Designing a minibinder against a Bacillales Nudix hydrolase domain-containing protein

The site on this Nudix hydrolase domain-containing protein from Bacillales posed a mixed chemical problem. Its strands offered backbone hydrogen-bonding groups among valines and tryptophans, while the surrounding loops and helices carried charges of both signs. A binder had to cover the nonpolar surface without stranding the polar groups beside it. All structures and binding changes described here came from computation, and none was measured in the lab.

Target sequence: MNRVVYRTDYYVVEENGQKEIVVMDQIPESAAVVAVHQGCLLLVCQHREAVDEITWELPGGTVKPGEERKLAVKRELEEEAGVLCKDLSYMGSAYPMASLANRNVHFYFTDDLKVSGRQESNQDEDEDVRAVWVPLRDVYRKIKEGGRMDAMVGHGLLLSKLYGFLAID

Starting minibinder sequence: MIKFKDLDSFGVLKMSLEDIDELFAFAQDLAEEIVDSLSKETGTTDYYYALFIEEDGAEVIIYDKSGTVEEIIIFKIKN

Folding the sequences together gives this model.
Amino acid sequence: MNRVVYRTDYYVVEENGQKEIVVMDQIPESAAVVAVHQGCLLLVCQHREAVDEITWELPGGTVKPGEERKLAVKRELEEEAGVLCKDLSYMGSAYPMASLANRNVHFYFTDDLKVSGRQESNQDEDEDVRAVWVPLRDVYRKIKEGGRMDAMVGHGLLLSKLYGFLAID
Amino acid sequence: MIKFKDLDSFGVLKMSLEDIDELFAFAQDLAEEIVDSLSKETGTTDYYYALFIEEDGAEVIIYDKSGTVEEIIIFKIKN
Repeated sequence: MNRVVYRTDYYVVEENGQKEIVVMDQIPESAAVVAVHQGCLLLVCQHREAVDEITWELPGGTVKPGEERKLAVKRELEEEAGVLCKDLSYMGSAYPMASLANRNVHFYFTDDLKVSGRQESNQDEDEDVRAVWVPLRDVYRKIKEGGRMDAMVGHGLLLSKLYGFLAID
Repeated sequence: MIKFKDLDSFGVLKMSLEDIDELFAFAQDLAEEIVDSLSKETGTTDYYYALFIEEDGAEVIIYDKSGTVEEIIIFKIKN
């Protein structure tokens, strides 16, 4: 019953009878990872046009058709941050914005990793994306003080605490 | 403790460190010390840091509650 109002190879924008739009992503599956090293959380900073801000997000991305989710996460960690992980623990999934879109995010945790540094050959190609390490205590403090981060950061941290990978307090 | 006069002409520290894990720990220790010093000077806890790790070095970014960058220190590994 929804009307298609815009279409690309990647998604369809639909409108229902109540003037509400719905975005139907052709590849709705994504994965994100809570990666911890020496008490620091790995975050990705990038400009997001919708909010016109530099956002702080968990590393991750779209899971390609036929790609295993764990391999997608490992690939993104290495490419974005020069992080090599041996193992990933699954912590479930969530809808980032079910009122708007069908995107689904699967969460993983790792603290069994090696930091090798981002390769110099990738610097100019990824200048809009910057991976940084931030103390977990500062992330908690920023969130508690009402600071703005991508909502998946908080959700991933909550899952990590509930699964016992991070201390609850 | 590293002071500004210990930096080269571009604010770059050049160090004889053997691997990235040593660099990570050193950059973290320095960032902690700078944040602590700034907090004591200003009487606030409004300072944060982020570490950017590259294959040949690191960047320590010190910023305040609003996201304004206070200081950037660049480390390069000498091999």

In the starting model, the binder's first strand made backbone hydrogen bonds from Leu51 to target Trp133 and from Ile53 to target Arg118. Its first helix set Phe24 against target His37, Gln38 and Trp133. Each round was compared with the parent sequence, the best design up to that point.

In round 1, Ile53Ser gave a much poorer predicted binder. Isoleucine had rested against target Val115, whereas serine only grazed Val115 and Ala131. The backbone hydrogen bonds from binder positions 53 and 55 to target Arg118 also disappeared. A small polar side chain probably left too little nonpolar surface to anchor this end of the strand.

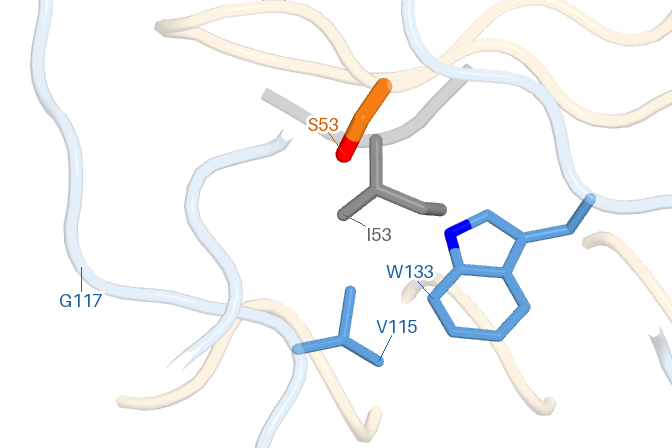
Ile53Ser near target Val115, Gly117 and Trp133, with the old side chain in gray, the new one in orange and target residues in blue. Dashes in these pictures mark polar contacts in a single prediction; the text counts only contacts that most of the models share.

Round 2 combined Ala25Val + Ile53Leu + Tyr63Thr + Lys65Ala and produced a comparable predicted binder, so the parent sequence stayed. Leu53 lost the backbone bond to target Arg118 but covered Val115 and Trp133, suggesting that hydrophobic bulk was what serine had lacked. Val25 settled against target Gln38, Thr63 gave up tyrosine's contact with target Trp56, and Ala65 had no steady partner. Gains and losses may have cancelled.

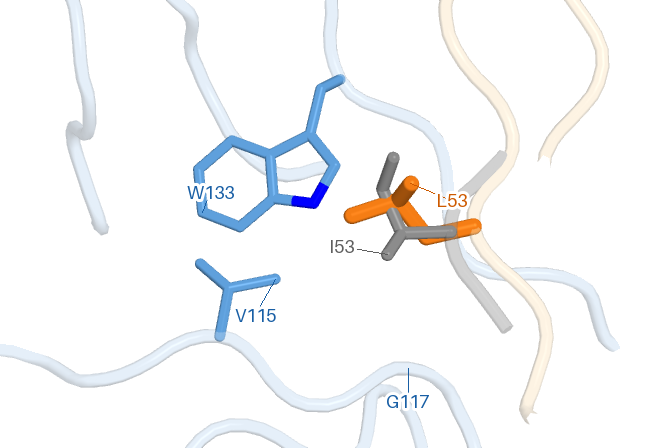
Ile53Leu beside target Val115, Gly117 and Trp133.

Glu32Met + Leu51Gln + Glu54Leu + Glu59Arg, in round 3, was a far poorer predicted binder, and the model could not place it reliably. In the parent sequence, Glu32 and Glu59 formed salt bridges with target Arg137 and Arg130. The mutations removed both acids and made strand position 51 polar, and any of these changes could have contributed.

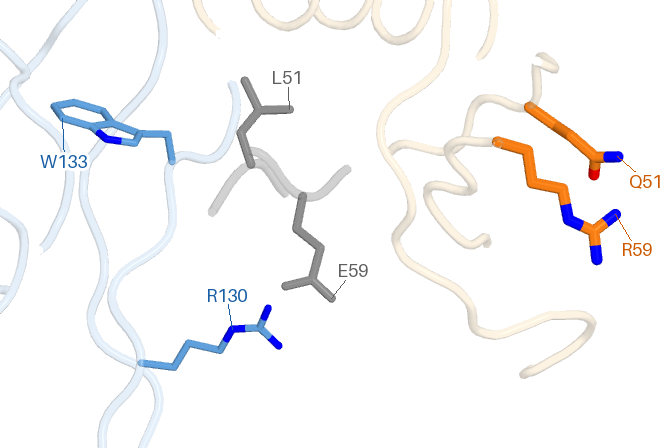
Leu51Gln and Glu59Arg with target Arg130 and Trp133, the variant overlaid on the parent's pose.

With Tyr47Phe in round 4, the design was neither a better nor a poorer predicted binder, and the mutation was not kept. This loop residue hydrogen-bonded to target Arg141 through its backbone both before and after, so the hydroxyl appeared dispensable.

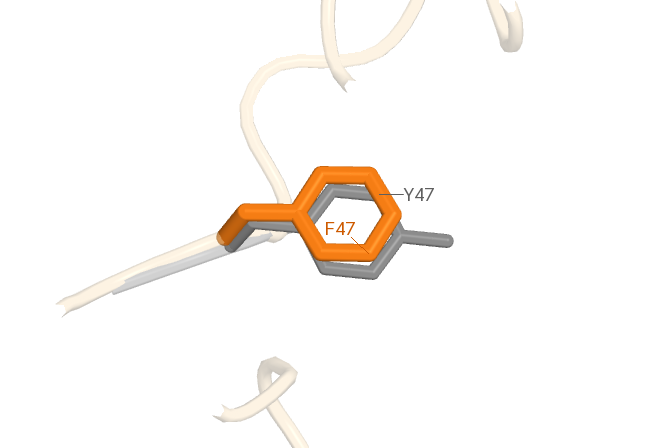
Tyr47Phe, with no target residue near enough to draw.

Round 5 introduced Phe24Glu + Leu51Arg + Glu54Asp + Tyr63Glu, yielding a much poorer predicted binder with no dependable docking position. Charges replaced Phe24 and Leu51, both next to target Trp133, and Tyr63, which had leaned on target Trp56. Burying charge costs favorable interactions with water, a plausible but unisolated cause.

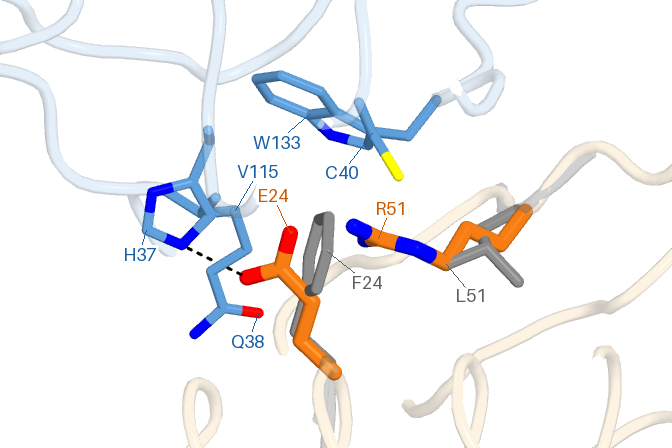
Phe24Glu and Leu51Arg near target His37, Gln38, Cys40, Val115 and Trp133.

Ser37Glu, in round 6, left an essentially equivalent predicted binder and was set aside. Neither side chain at this position in the binder's helix made steady contact with the target, so the added charge apparently had little to act on.

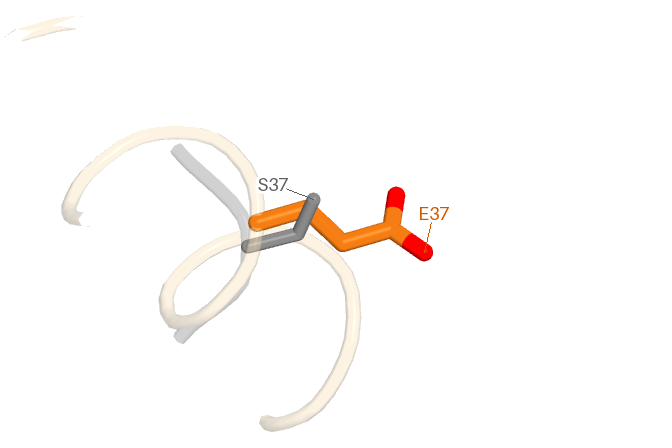
Ser37Glu, with no target residue within drawing range.

In round 7, Phe24His + Tyr48Lys + Ala50Val + Leu51Tyr made a far poorer predicted binder whose placement was uncertain. Tyr48 had lain along target Asp138 and Arg141 and hydrogen-bonded to Glu145. Lysine removed that ring, while histidine made position 24 more polar. Larger residues at 50 and 51 may also have crowded target Val132 and Trp133.

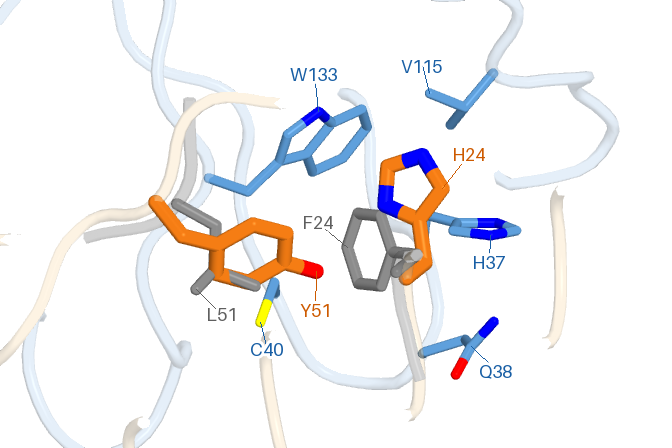
Phe24His and Leu51Tyr with target His37, Gln38, Cys40, Val115 and Trp133, the variant superimposed on the parent's pose.

Round 8 tested Tyr48Trp, which was a better predicted binder and became the parent sequence. Tryptophan gave up tyrosine's contacts with target Arg141 and Glu145, stayed against Asp138, and reached Trp56 and Val134. The larger ring probably buried enough nonpolar surface to outweigh the lost hydrogen bond. The adjacent binder loop adjusted too: Asp46 took over backbone bonding to target Arg141 from Thr45 and Tyr47, and added a salt bridge to it.

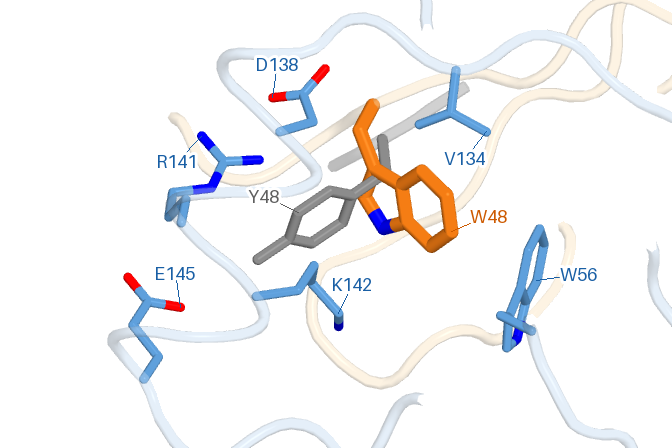
Tyr48Trp among target Trp56, Val134, Asp138, Arg141, Lys142 and Glu145.

A much poorer predicted binder came from Gln28Phe + Trp48Tyr + Glu54Asp + Ile77Thr in round 9. The binder shifted on the target, and Tyr48 resumed its old contacts, away from target Trp56 and Val134. Phe28 traded glutamine's hydrogen bond to the target Gln38 backbone for contact with Cys40 and Pro135. Positions 54 and 77 made little or no contact. The loss agreed with a preference for Trp48, although the reversion may not have explained all of it.

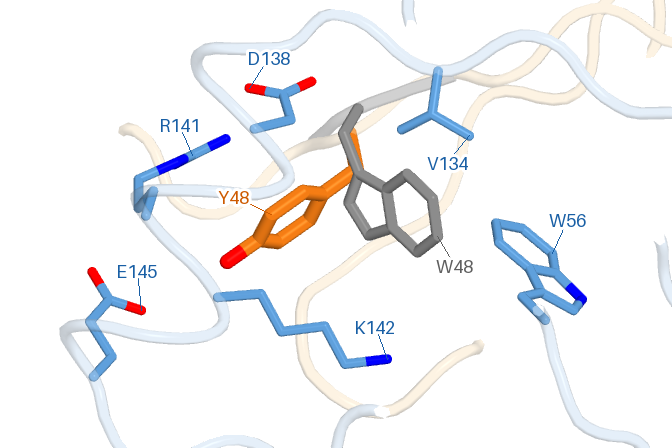
Trp48Tyr among target Trp56, Val134, Asp138, Arg141, Lys142 and Glu145.

Round 10, Phe24Val + Asp46Lys + Glu54Pro + Glu55Arg, gave a far poorer predicted binder that could not be docked with confidence. Valine removed a ring that had touched target His37, Gln38, Cys40, Val115 and Trp133. Lysine replaced the acid paired with target Arg141, and arginine brought a positive charge toward target Arg118. Proline, lacking an amide hydrogen, may also have disturbed the binder's strand.

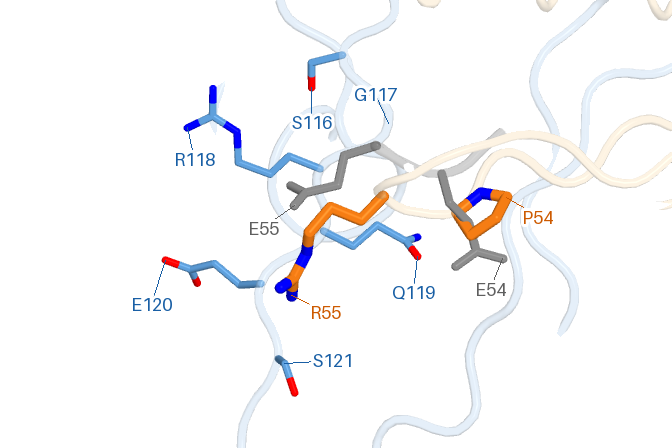
Glu55Arg and Glu54Pro alongside target Ser116 through Ser121.

For round 11, Phe24Arg + Ala50Ser + Glu55Gln + Tyr63Asn resulted in a much poorer predicted binder with an unresolved binding mode. Phe24, Ala50 and Tyr63 had covered target Trp133, Val132 and Trp56, respectively, while Glu55 had made only glancing contacts. Making those three nonpolar contacts polar at once probably contributed.

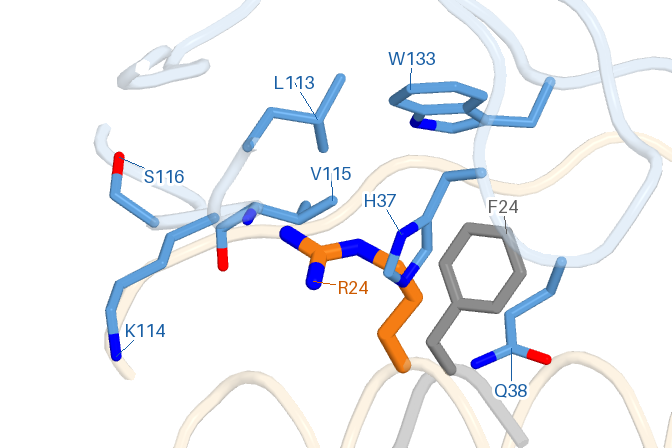
Phe24Arg near target His37, Gln38, Leu113 through Ser116 and Trp133, the variant overlaid on the parent's pose.

Asp21Glu + Thr44Val + Asp46Gly + Phe52Glu, in round 12, produced a better predicted binder, and all four mutations joined Trp48 in the parent sequence. Asp21 had only brushed target His37, but the longer glutamate hydrogen-bonded to it and to the Val115 backbone. Glu52 replaced phenylalanine's contact with target Arg130 and Val132 by a salt bridge to Arg130. Gly46 kept the backbone bond to target Arg141, shedding both the salt bridge and a repulsive approach to Glu145. Val44 had no steady contact. Better polar matching was a likely explanation, but no single mutation could be credited.

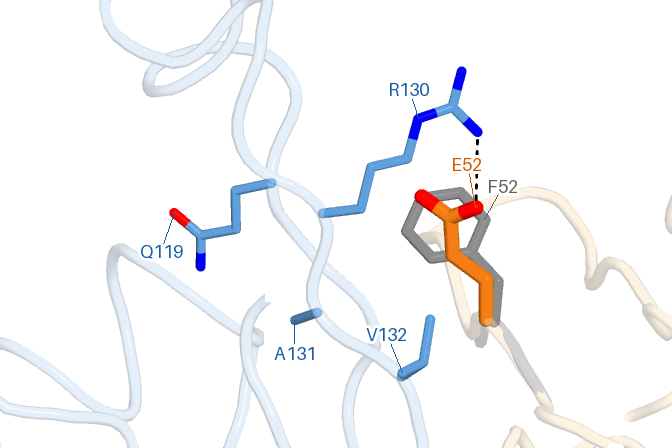
Phe52Glu beside target Gln119, Arg130, Ala131 and Val132.

In round 13, Ile20Val + Glu21Phe + Gln28Thr + Glu52Lys was a far poorer predicted binder. Phe21 spread across target His37 and Leu113 through Val115 but lost glutamate's hydrogen bonds. Lys52 faced target Arg130 with a like charge, Thr28 lost the bond to the target Gln38 backbone, and Val20 no longer reached target Ser116. Added hydrophobic contact apparently did not repay these combined losses.

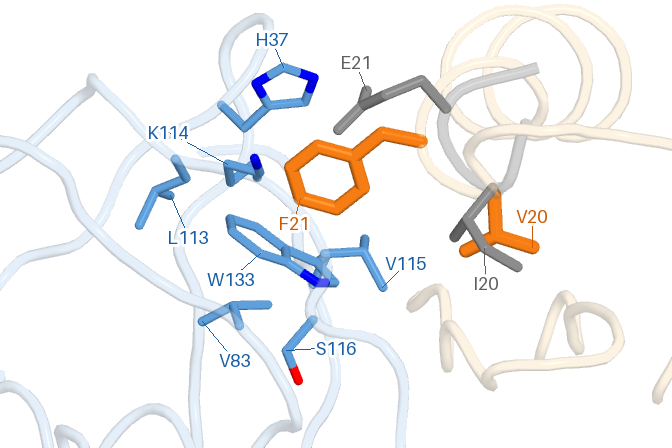
Glu21Phe and Ile20Val with target His37, Val83, Leu113 through Ser116 and Trp133.

Round 14 brought Gln28Ile + Tyr49Arg + Ile53Phe + Lys65Arg and a much poorer predicted binder. Arg49 and Arg65 gained salt bridges to target Asp138 and Glu145, and Phe53 kept isoleucine's contacts while adding target Trp133. However, Arg49 also approached target Arg137, Ile28 touched target Cys40 instead of bonding to the Gln38 backbone, and Gly46 lost its bond to target Arg141. The contacts did not clearly explain so large a drop.

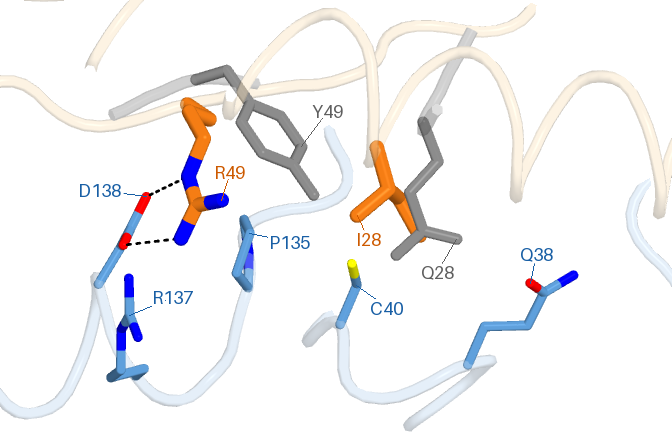
Tyr49Arg and Gln28Ile near target Gln38, Cys40, Pro135, Arg137 and Asp138.

Glu32Asp + Gly46Ala + Tyr49Leu + Glu55Met made a far poorer predicted binder in round 15, with no trustworthy pose. The shorter Asp32 may have fallen short of target Arg137, and Ala46 may have restricted the loop beside target Arg141. Leucine replaced the ring against target Pro135, and methionine replaced the acid beside target Gln119. These effects could not be separated.

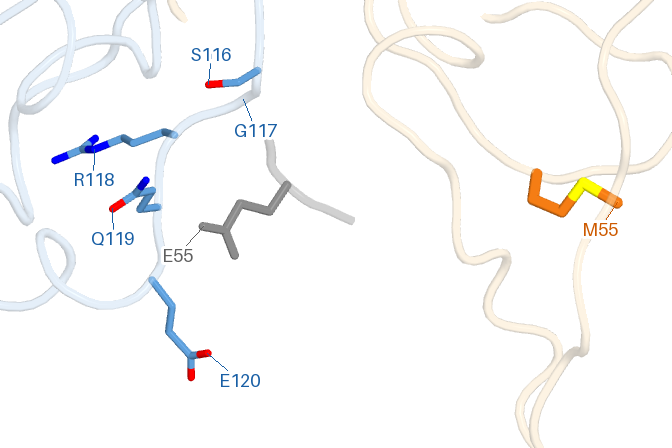
Glu55Met alongside target Ser116 through Glu120, the variant superimposed on the parent's pose.

Round 16 tried Phe24Trp + Tyr49Trp + Ala50Gln + Glu55Gln, a much poorer predicted binder that the model could not position reliably. Positions 24, 49 and 50 all grew where the parent sequence already touched target Trp133, Pro135 and Val132. Crowding was plausible, though Gln55 also removed a charge near target Arg118.

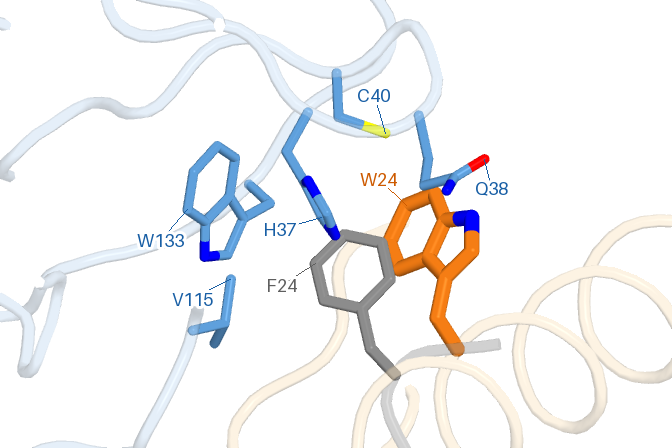
Phe24Trp with target His37, Gln38, Cys40, Val115 and Trp133, the variant overlaid on the parent's pose.

The best design was that of round 12, carrying Asp21Glu + Thr44Val + Asp46Gly + Tyr48Trp + Phe52Glu. It was a far better predicted binder than the starting design, with a confidently modelled interface.

Final sequence: MIKFKDLDSFGVLKMSLEDIEELFAFAQDLAEEIVDSLSKETGVTGYWYALEIEEDGAEVIIYDKSGTVEEIIIFKIKN

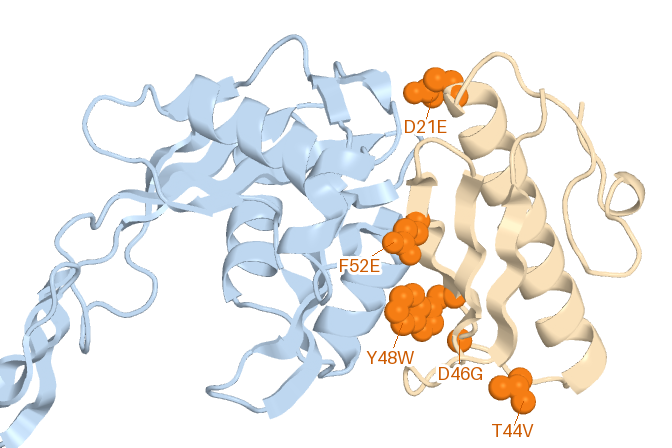
The final complex, with the target in pale blue, the binder in pale orange and side chains that differ from the start as orange spheres.

Overall, the predictions favored a binder strand held by backbone hydrogen bonds to target Trp133 and Arg118, with hydrophobic anchors at both ends. Single mutations supported tryptophan over tyrosine at binder position 48, against target Trp56 and Val134, and isoleucine over serine at 53, against target Val115. The favored design also kept Ile20, Phe24, Tyr49, a small Ala50 and Leu51 at the interface. Every variant replacing Phe24 or Leu51 was a much poorer predicted binder, though each carried other mutations.

Around that core, the predictions favored, on evidence from combined mutations, Glu21 for target His37 and the Val115 backbone, Gln28 for the target Gln38 backbone, Glu32 and Glu52 for target Arg137 and Arg130, and Gly46 beside target Arg141. They argued against polar or charged replacements in the nonpolar core, enlarging several snug side chains at once, and placing positive charges next to the target's arginines.